# Reading a nanobody interface on excinuclease ABC subunit B

Our binder, a nanobody, covers a surface of excinuclease ABC subunit B where helices meet loops, and where hydrophobic side chains lie among charged ones.

Target sequence: METYEEKKNLILDMIAFSTEDGVLPKKDYDFLFVIANALDLEKGDFNNLFLLDLPKITAKTGFRRMQQFYRLAFLMHEGKILNTNESNTIHQISISMGINPDATKKVLKKIEKAPNTVITPEALQKIYKEFHD

Starting nanobody: EVQLVESGGGLVKPGGSLRLSCAASGFTFDKSVMAWFRQAPGKEREFVSAINSDGQTAYADSVKGRFTISRDNAKNSLYLQMNSLRAEDTAVYYCARSGIKIGVASESLYDYWGQGTLVTVSS

Co-folded model of the target and the binder:
Amino acid sequence: METYEEKKNLILDMIAFSTEDGVLPKKDYDFLFVIANALDLEKGDFNNLFLLDLPKITAKTGFRRMQQFYRLAFLMHEGKILNTNESNTIHQISISMGINPDATKKVLKKIEKAPNTVITPEALQKIYKEFHD
Amino acid sequence: EVQLVESGGGLVKPGGSLRLSCAASGFTFDKSVMAWFRQAPGKEREFVSAINSDGQTAYADSVKGRFTISRDNAKNSLYLQMNSLRAEDTAVYYCARSGIKIGVASESLYDYWGQGTLVTVSS
Repeated sequence: METYEEKKNLILDMIAFSTEDGVLPKKDYDFLFVIANALDLEKGDFNNLFLLDLPKITAKTGFRRMQQFYRLAFLMHEGKILNTNESNTIHQISISMGINPDATKKVLKKIEKAPNTVITPEALQKIYKEFHD
Repeated sequence: EVQLVESGGGLVKPGGSLRLSCAASGFTFDKSVMAWFRQAPGKEREFVSAINSDGQTAYADSVKGRFTISRDNAKNSLYLQMNSLRAEDTAVYYCARSGIKIGVASESLYDYWGQGTLVTVSS
């Protein structure tokens, strides 16, 4: 799957996660657009995601939010070192997603040290539990 | 050709009620998200309410509890029941349509718009 398509799939999952009773509030639309910009998605491609059927979300847990953040961080770091603005953006996004800043730091450090290695769901869950009690 | 025609606007005293209608044609009405937006003089167009194809609804905080959006798919019609009207509700009200799957407050996601119907709330 191409990286650009993976970015679109992440945003689509986040739309589904953020939609309540078939409605997405403007604040959440604006936040998702900030994320789409951080992933370098074109506005037209972002808006076209709203034409698609939403994936089914069976549980909207804090750990699912952590998994979404990890996917975002991984895609933002693909093949590069983040500049200061990009680093500030990803930290602000994590706060807005309700993720503990120390958990964010730990996830980002792991990505930077091993950029070709995917963090396992078990390892990510341990980080989540350490900081979200 | 897609057409959206609003009606039911007029002059009403504060505390009064109006019912807006929007007659739709040229698209699959029952598969569309429909919305009401309004624009007061000198202001940007703002979201009022939306209803999706499953009948789920959303409201701007400023109208919640006072306004009720509804649709009649057999008549290809959208409605807005406005109760307890206030002076700040004075605006041109627009019917809007989108092929999106969920109700969203951003006007940029709506591709067809009516001409508008004026609602004036004045003592």

Numbering runs sequentially along each chain rather than following an antibody scheme. On the target, one loop carries D21, G22, V23 and L24, another carries L52, D53 and L54, and the helices supply K26, Y29, D30, K43, N47, F50 and L51.

Every structure and outcome here is computed rather than measured. Each mutation is in the binder, and each mutant is built on the running best and compared with it. We begin from a design that cannot be placed on the target with confidence.

## 1. G103L

Binder G103, in CDR3, has no side chain and no contacts we can trust. Is G103L predicted to strengthen or weaken binding?

Result: It is predicted to strengthen it greatly, and becomes the running best.

The backbone of L103 hydrogen-bonds with the backbone of target G22 and L24, while its side chain rests against target V23. Leucine probably both restrains a flexible loop and buries hydrophobic surface.

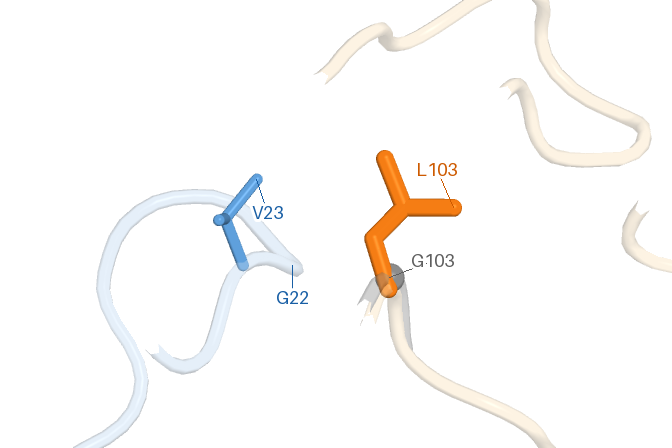
G103L beside target G22 and V23, with the old residue gray, the new one orange and target residues blue. These views use one predicted model apiece and draw its polar contacts as dashes; the discussion ignores those that don't recur across predictions.

## 2. Q56N, I100V and S108G

In CDR2, Q56 hydrogen-bonds to the backbone of target D21. In CDR3, I100 leans on target F50, and S108 hydrogen-bonds to target Y29. Judge this triple mutant: does predicted binding drop?

Result: Yes, it drops sharply, and we keep the running best.

No reliable placement remains. Shortening three contacting side chains may remove too much support, but we cannot single out one mutation.

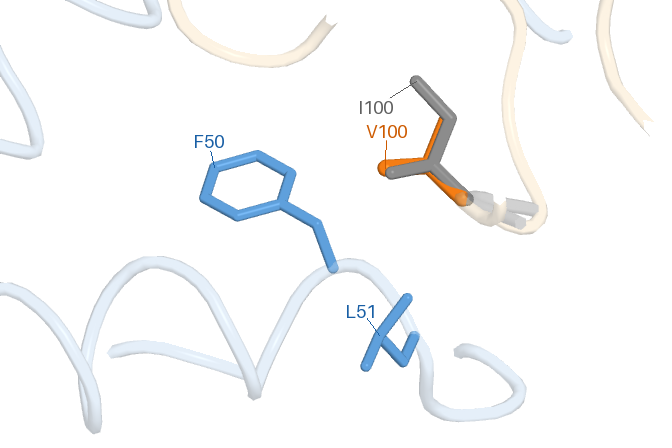
I100V with target F50 and L51.

## 3. K101A, S108D and L109Y

All three sit in CDR3. K101 pairs backbones with target F50, touches target L51 and forms a salt bridge with target D53. S108 bonds to target Y29, and L109 nestles against target Y29, N47 and F50. Is predicted binding better after these mutations, or not?

Result: Not. It is far worse, so none is kept.

Again the binder cannot be confidently placed. A lost salt bridge, an added negative charge or a bulky ring could each contribute.

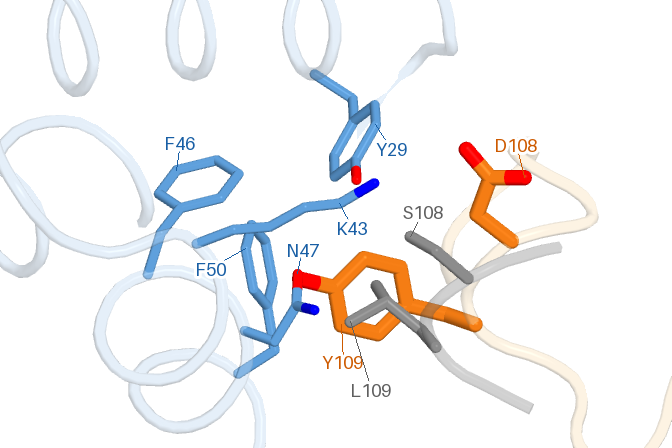
L109Y and S108D among target Y29, K43, F46, N47 and F50.

## 4. A58L

A58, in CDR2, touches target V23. If we make A58L, does predicted binding suffer?

Result: No, it improves, and this mutant becomes the running best.

L58 meets the same valine. The longer side chain probably covers that hydrophobic surface more fully.

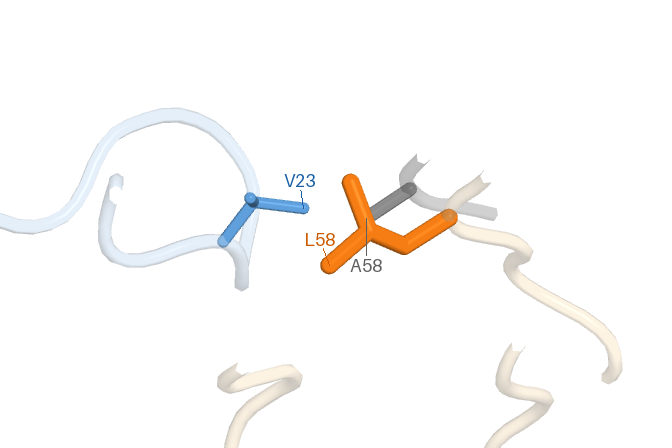
A58L next to target V23.

## 5. S108N

Binder S108 hydrogen-bonds to target Y29. Is S108N worth keeping for predicted binding?

Result: Not especially; predicted binding barely changes, so serine stays.

N108 gives up that bond and touches target K43. The exchange may be roughly even, or the bond may matter little.

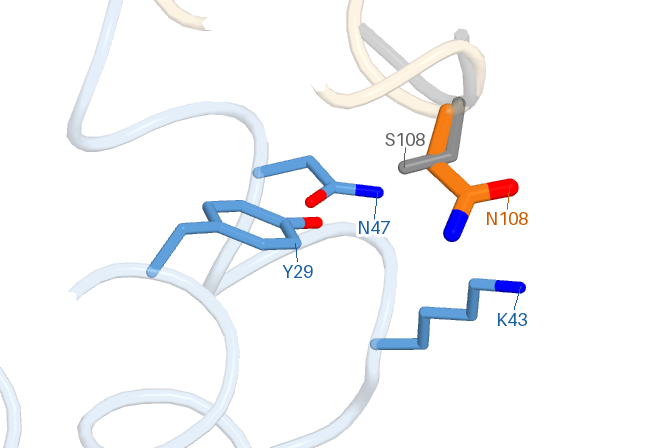
S108N with target Y29, K43 and N47.

## 6. Q56R, L58W and S106E

Q56 bonds to the backbone of target D21, L58 contacts target V23, and S106, in CDR3, lies against target Y29. Is this mutant predicted to strengthen or weaken binding?

Result: It is predicted to strengthen it, and all three mutations enter the running best.

R56 keeps the backbone bond and also presses against target D21. W58 spreads over target V23, L24 and P25. E106 stays against target Y29 and forms a salt bridge with target K26, though near the like charge of target D30. Elsewhere, binder K101 adds contact with target D53, and binder S108 bonds to target N47. The new salt bridge is a plausible cause, but this mutant alone cannot assign credit.

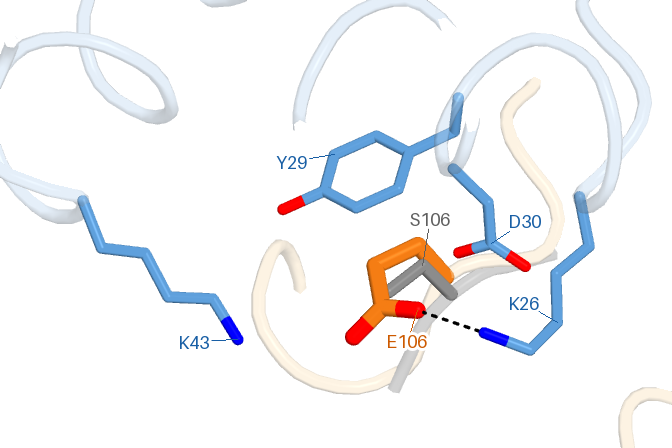
S106E among target K26, Y29, D30 and K43.

## 7. R56Q

Binder R56 touches target D21 and bonds to its backbone. Judge the return to glutamine: does predicted binding drop?

Result: No, it holds steady, and the running best retains arginine.

Q56 makes the same hydrogen bond, so arginine's extra contact and charge seem to add little.

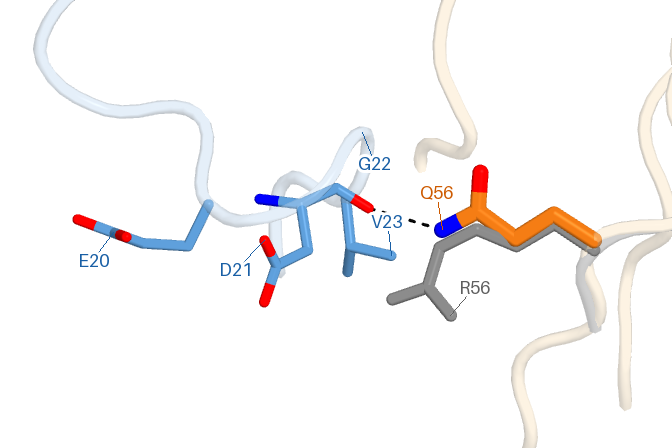
R56Q beside target E20, D21, G22 and V23.

## 8. W58L

Binder W58 covers target V23, L24 and P25. Is predicted binding better after W58L, or not?

Result: Better, yes, and this is the new running best.

L58 touches only target V23, while binder E106 gains contact with target K26 and binder S108 adds a backbone hydrogen bond with target N47. Leucine outdoes both alanine and tryptophan, perhaps because it covers the valine without hindering how CDR3 settles. Together, the two reversions point to S106E as the likely helpful mutation in mutant 6.

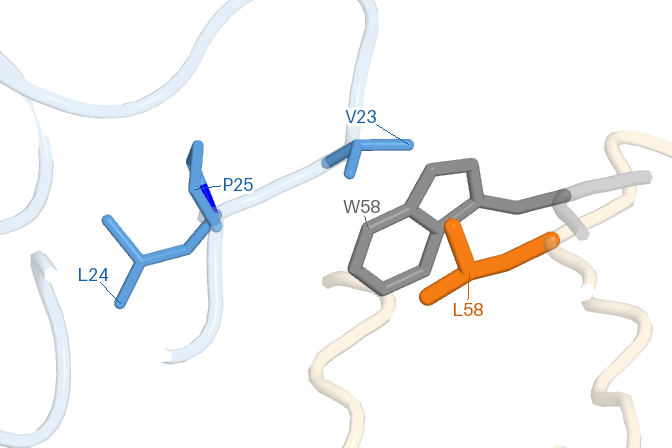
W58L with target V23, L24 and P25.

## 9. L103S

Binder L103 pairs backbones with target G22 and L24 and rests on target V23. If we make L103S, does predicted binding suffer?

Result: Yes, it suffers, so leucine stays.

S103 keeps the backbone bonds but loses the valine contact. The bonds from binder R56 to target D21 and binder S108 to target Y29 also go, although binder E106 gains a salt bridge with target K43. We can infer that covering target V23 adds something beyond backbone pairing.

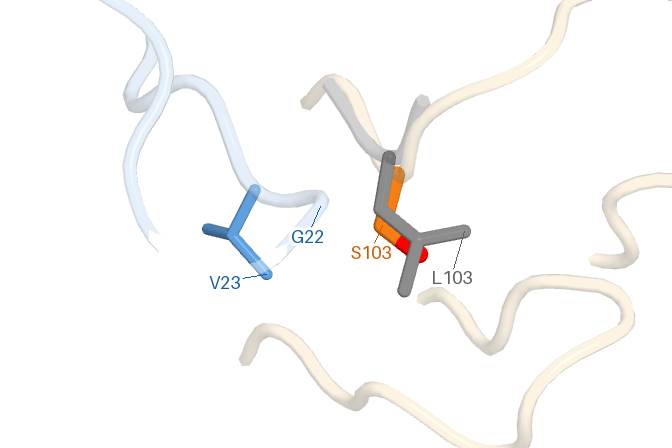
L103S beside target G22 and V23.

## 10. K101D

Binder K101 pairs backbones with target F50 and runs along target L51, L52 and D53, forming a salt bridge with the last. Is K101D worth adopting?

Result: No, predicted binding declines with it.

D101 loses those contacts and only grazes target G22. Its neighbor I102 loses touch with target T19, G22 and F50, and gains elsewhere do not compensate. A short acidic side chain probably lacks lysine's reach and is repelled by target D53.

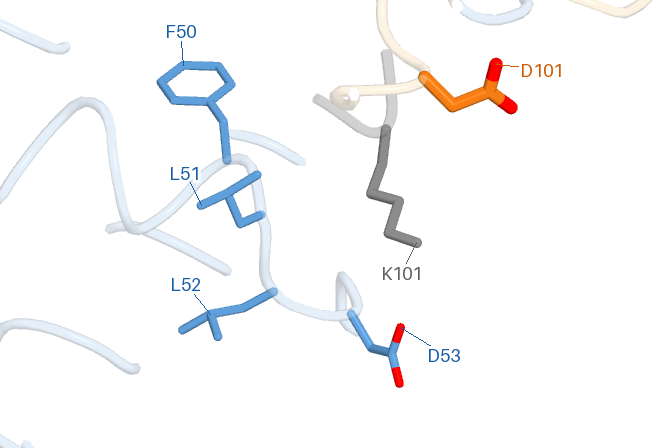
K101D with target F50, L51, L52 and D53.

## 11. A105W

A105, in CDR3, just brushes target K26. Is A105W predicted to strengthen or weaken binding?

Result: It is predicted to weaken it severely, and the running best stands.

W105 lies against target P25 and K26, but binder I102, V104 and E106 lose packing against target L54, L24 and K26, respectively. The large ring seems to lever its neighbors away.

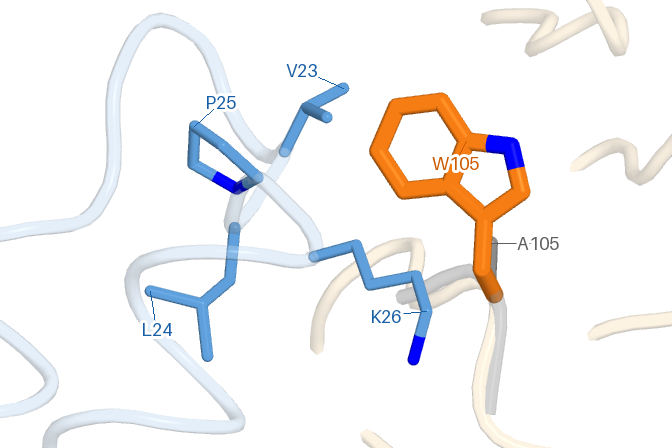
A105W beside target V23, L24, P25 and K26.

## 12. A105Y

Now tyrosine replaces the same alanine, which scarcely reaches target K26. Judge A105Y: does predicted binding drop?

Result: Yes, it drops, though less than with tryptophan, and alanine stays.

Y105 contacts target K26, while binder E106 loses its packing and salt bridge with that lysine and leaves the vicinity of target D30. Both rings appear to gain contact at their neighbors' expense.

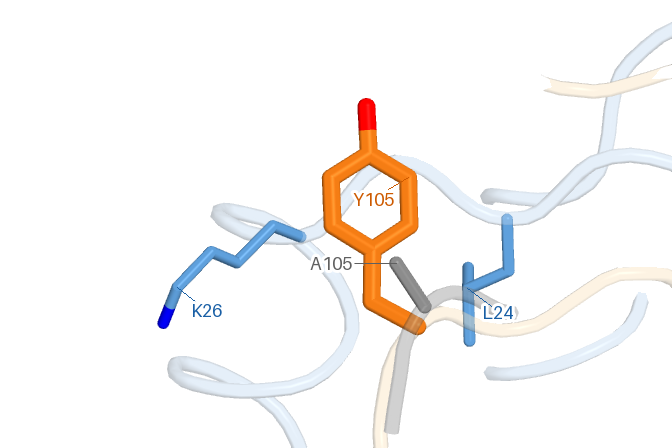
A105Y with target L24 and K26.

## 13. R56K

Binder R56 hydrogen-bonds to the backbone of target D21. Is predicted binding better after R56K, or not?

Result: Not better; it is essentially unchanged, and we keep arginine.

K56 trades the bond for contact with target D21 and V23, and binder E106 gains a salt bridge with target K43. Position 56 seems to accept several long polar side chains.

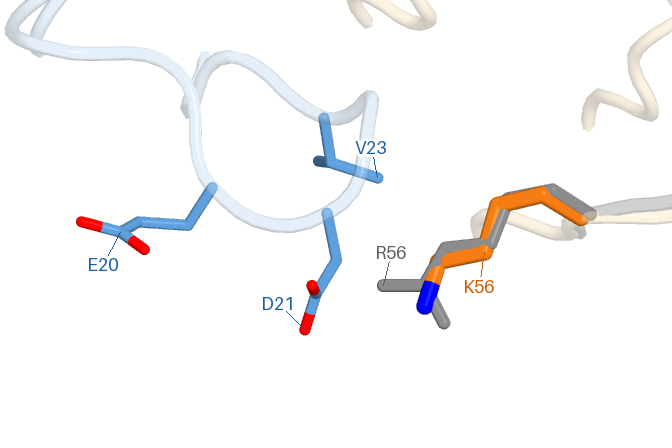
R56K near target E20, D21 and V23.

## 14. L103H

Binder L103 holds target G22 and L24 through its backbone and target V23 through its side chain. If we make L103H, does predicted binding suffer?

Result: No, it holds steady, and leucine remains in the running best.

H103 preserves all these contacts. Set beside glycine and serine, this suggests that enough bulk to reach the valine matters more than being aliphatic.

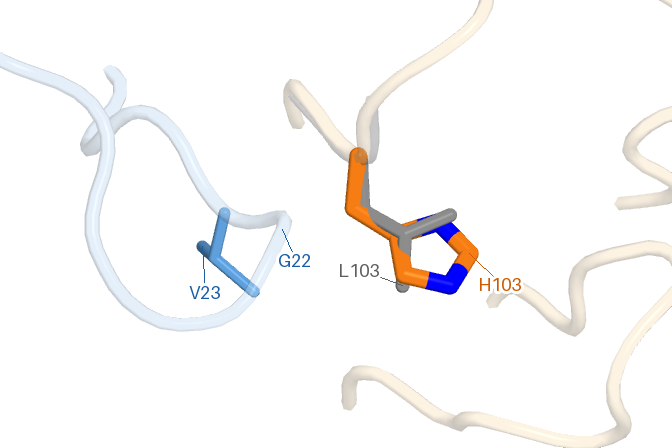
L103H beside target G22 and V23.

## 15. L109Y

Binder L109 sits against target Y29, N47 and F50. Is L109Y, on its own, worth adopting?

Result: No, predicted binding declines steeply with it.

Y109 keeps those partners and adds a hydrogen bond to target N47. However, binder K101 loses its backbone bond with target F50 and its contact with target L51, and binder R56 loses its bond to target D21. The larger ring probably shifts the binder, and may be enough to explain mutant 3.

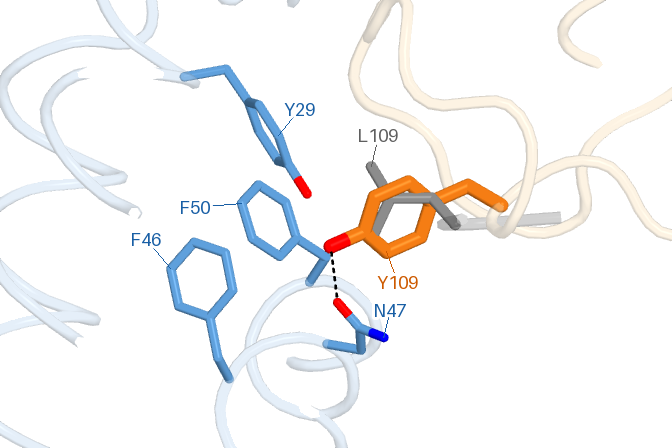
L109Y among target Y29, F46, N47 and F50.

## What the predictions favor

The overall best is mutant 8, which carries Q56R, A58L, G103L and S106E. Its interface is modelled with confidence, and its predicted binding is far better than that of the start.

Final nanobody: EVQLVESGGGLVKPGGSLRLSCAASGFTFDKSVMAWFRQAPGKEREFVSAINSDGRTLYADSVKGRFTISRDNAKNSLYLQMNSLRAEDTAVYYCARSGIKILVAEESLYDYWGQGTLVTVSS

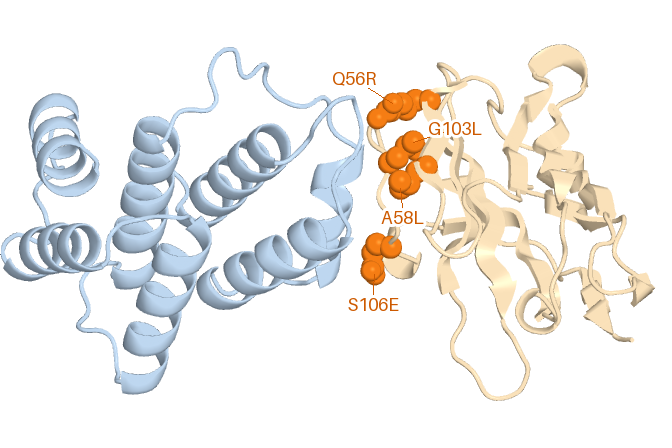
The final complex, with the target pale blue, the binder pale orange and side chains that differ from the start as orange spheres.

The predictions favor an interface carried by CDR3, with backbone pairing at binder positions 101 and 103. Hydrophobic binder residues I100, I102, V104 and L109 gather around target F50, although only L109 is varied alone. Target V23 is best covered by leucine at binder position 58 and leucine or histidine at 103.

For charge, the predictions favor binder K101 facing target D53 and, by inference, binder E106 facing target K26. Binder position 56 accepts arginine, glutamine or lysine, and 108 accepts serine or asparagine.

They disfavor glycine or serine at 103, aspartate at 101, and large rings at 58, 105 and 109, where extra local contact appears to cost contacts elsewhere.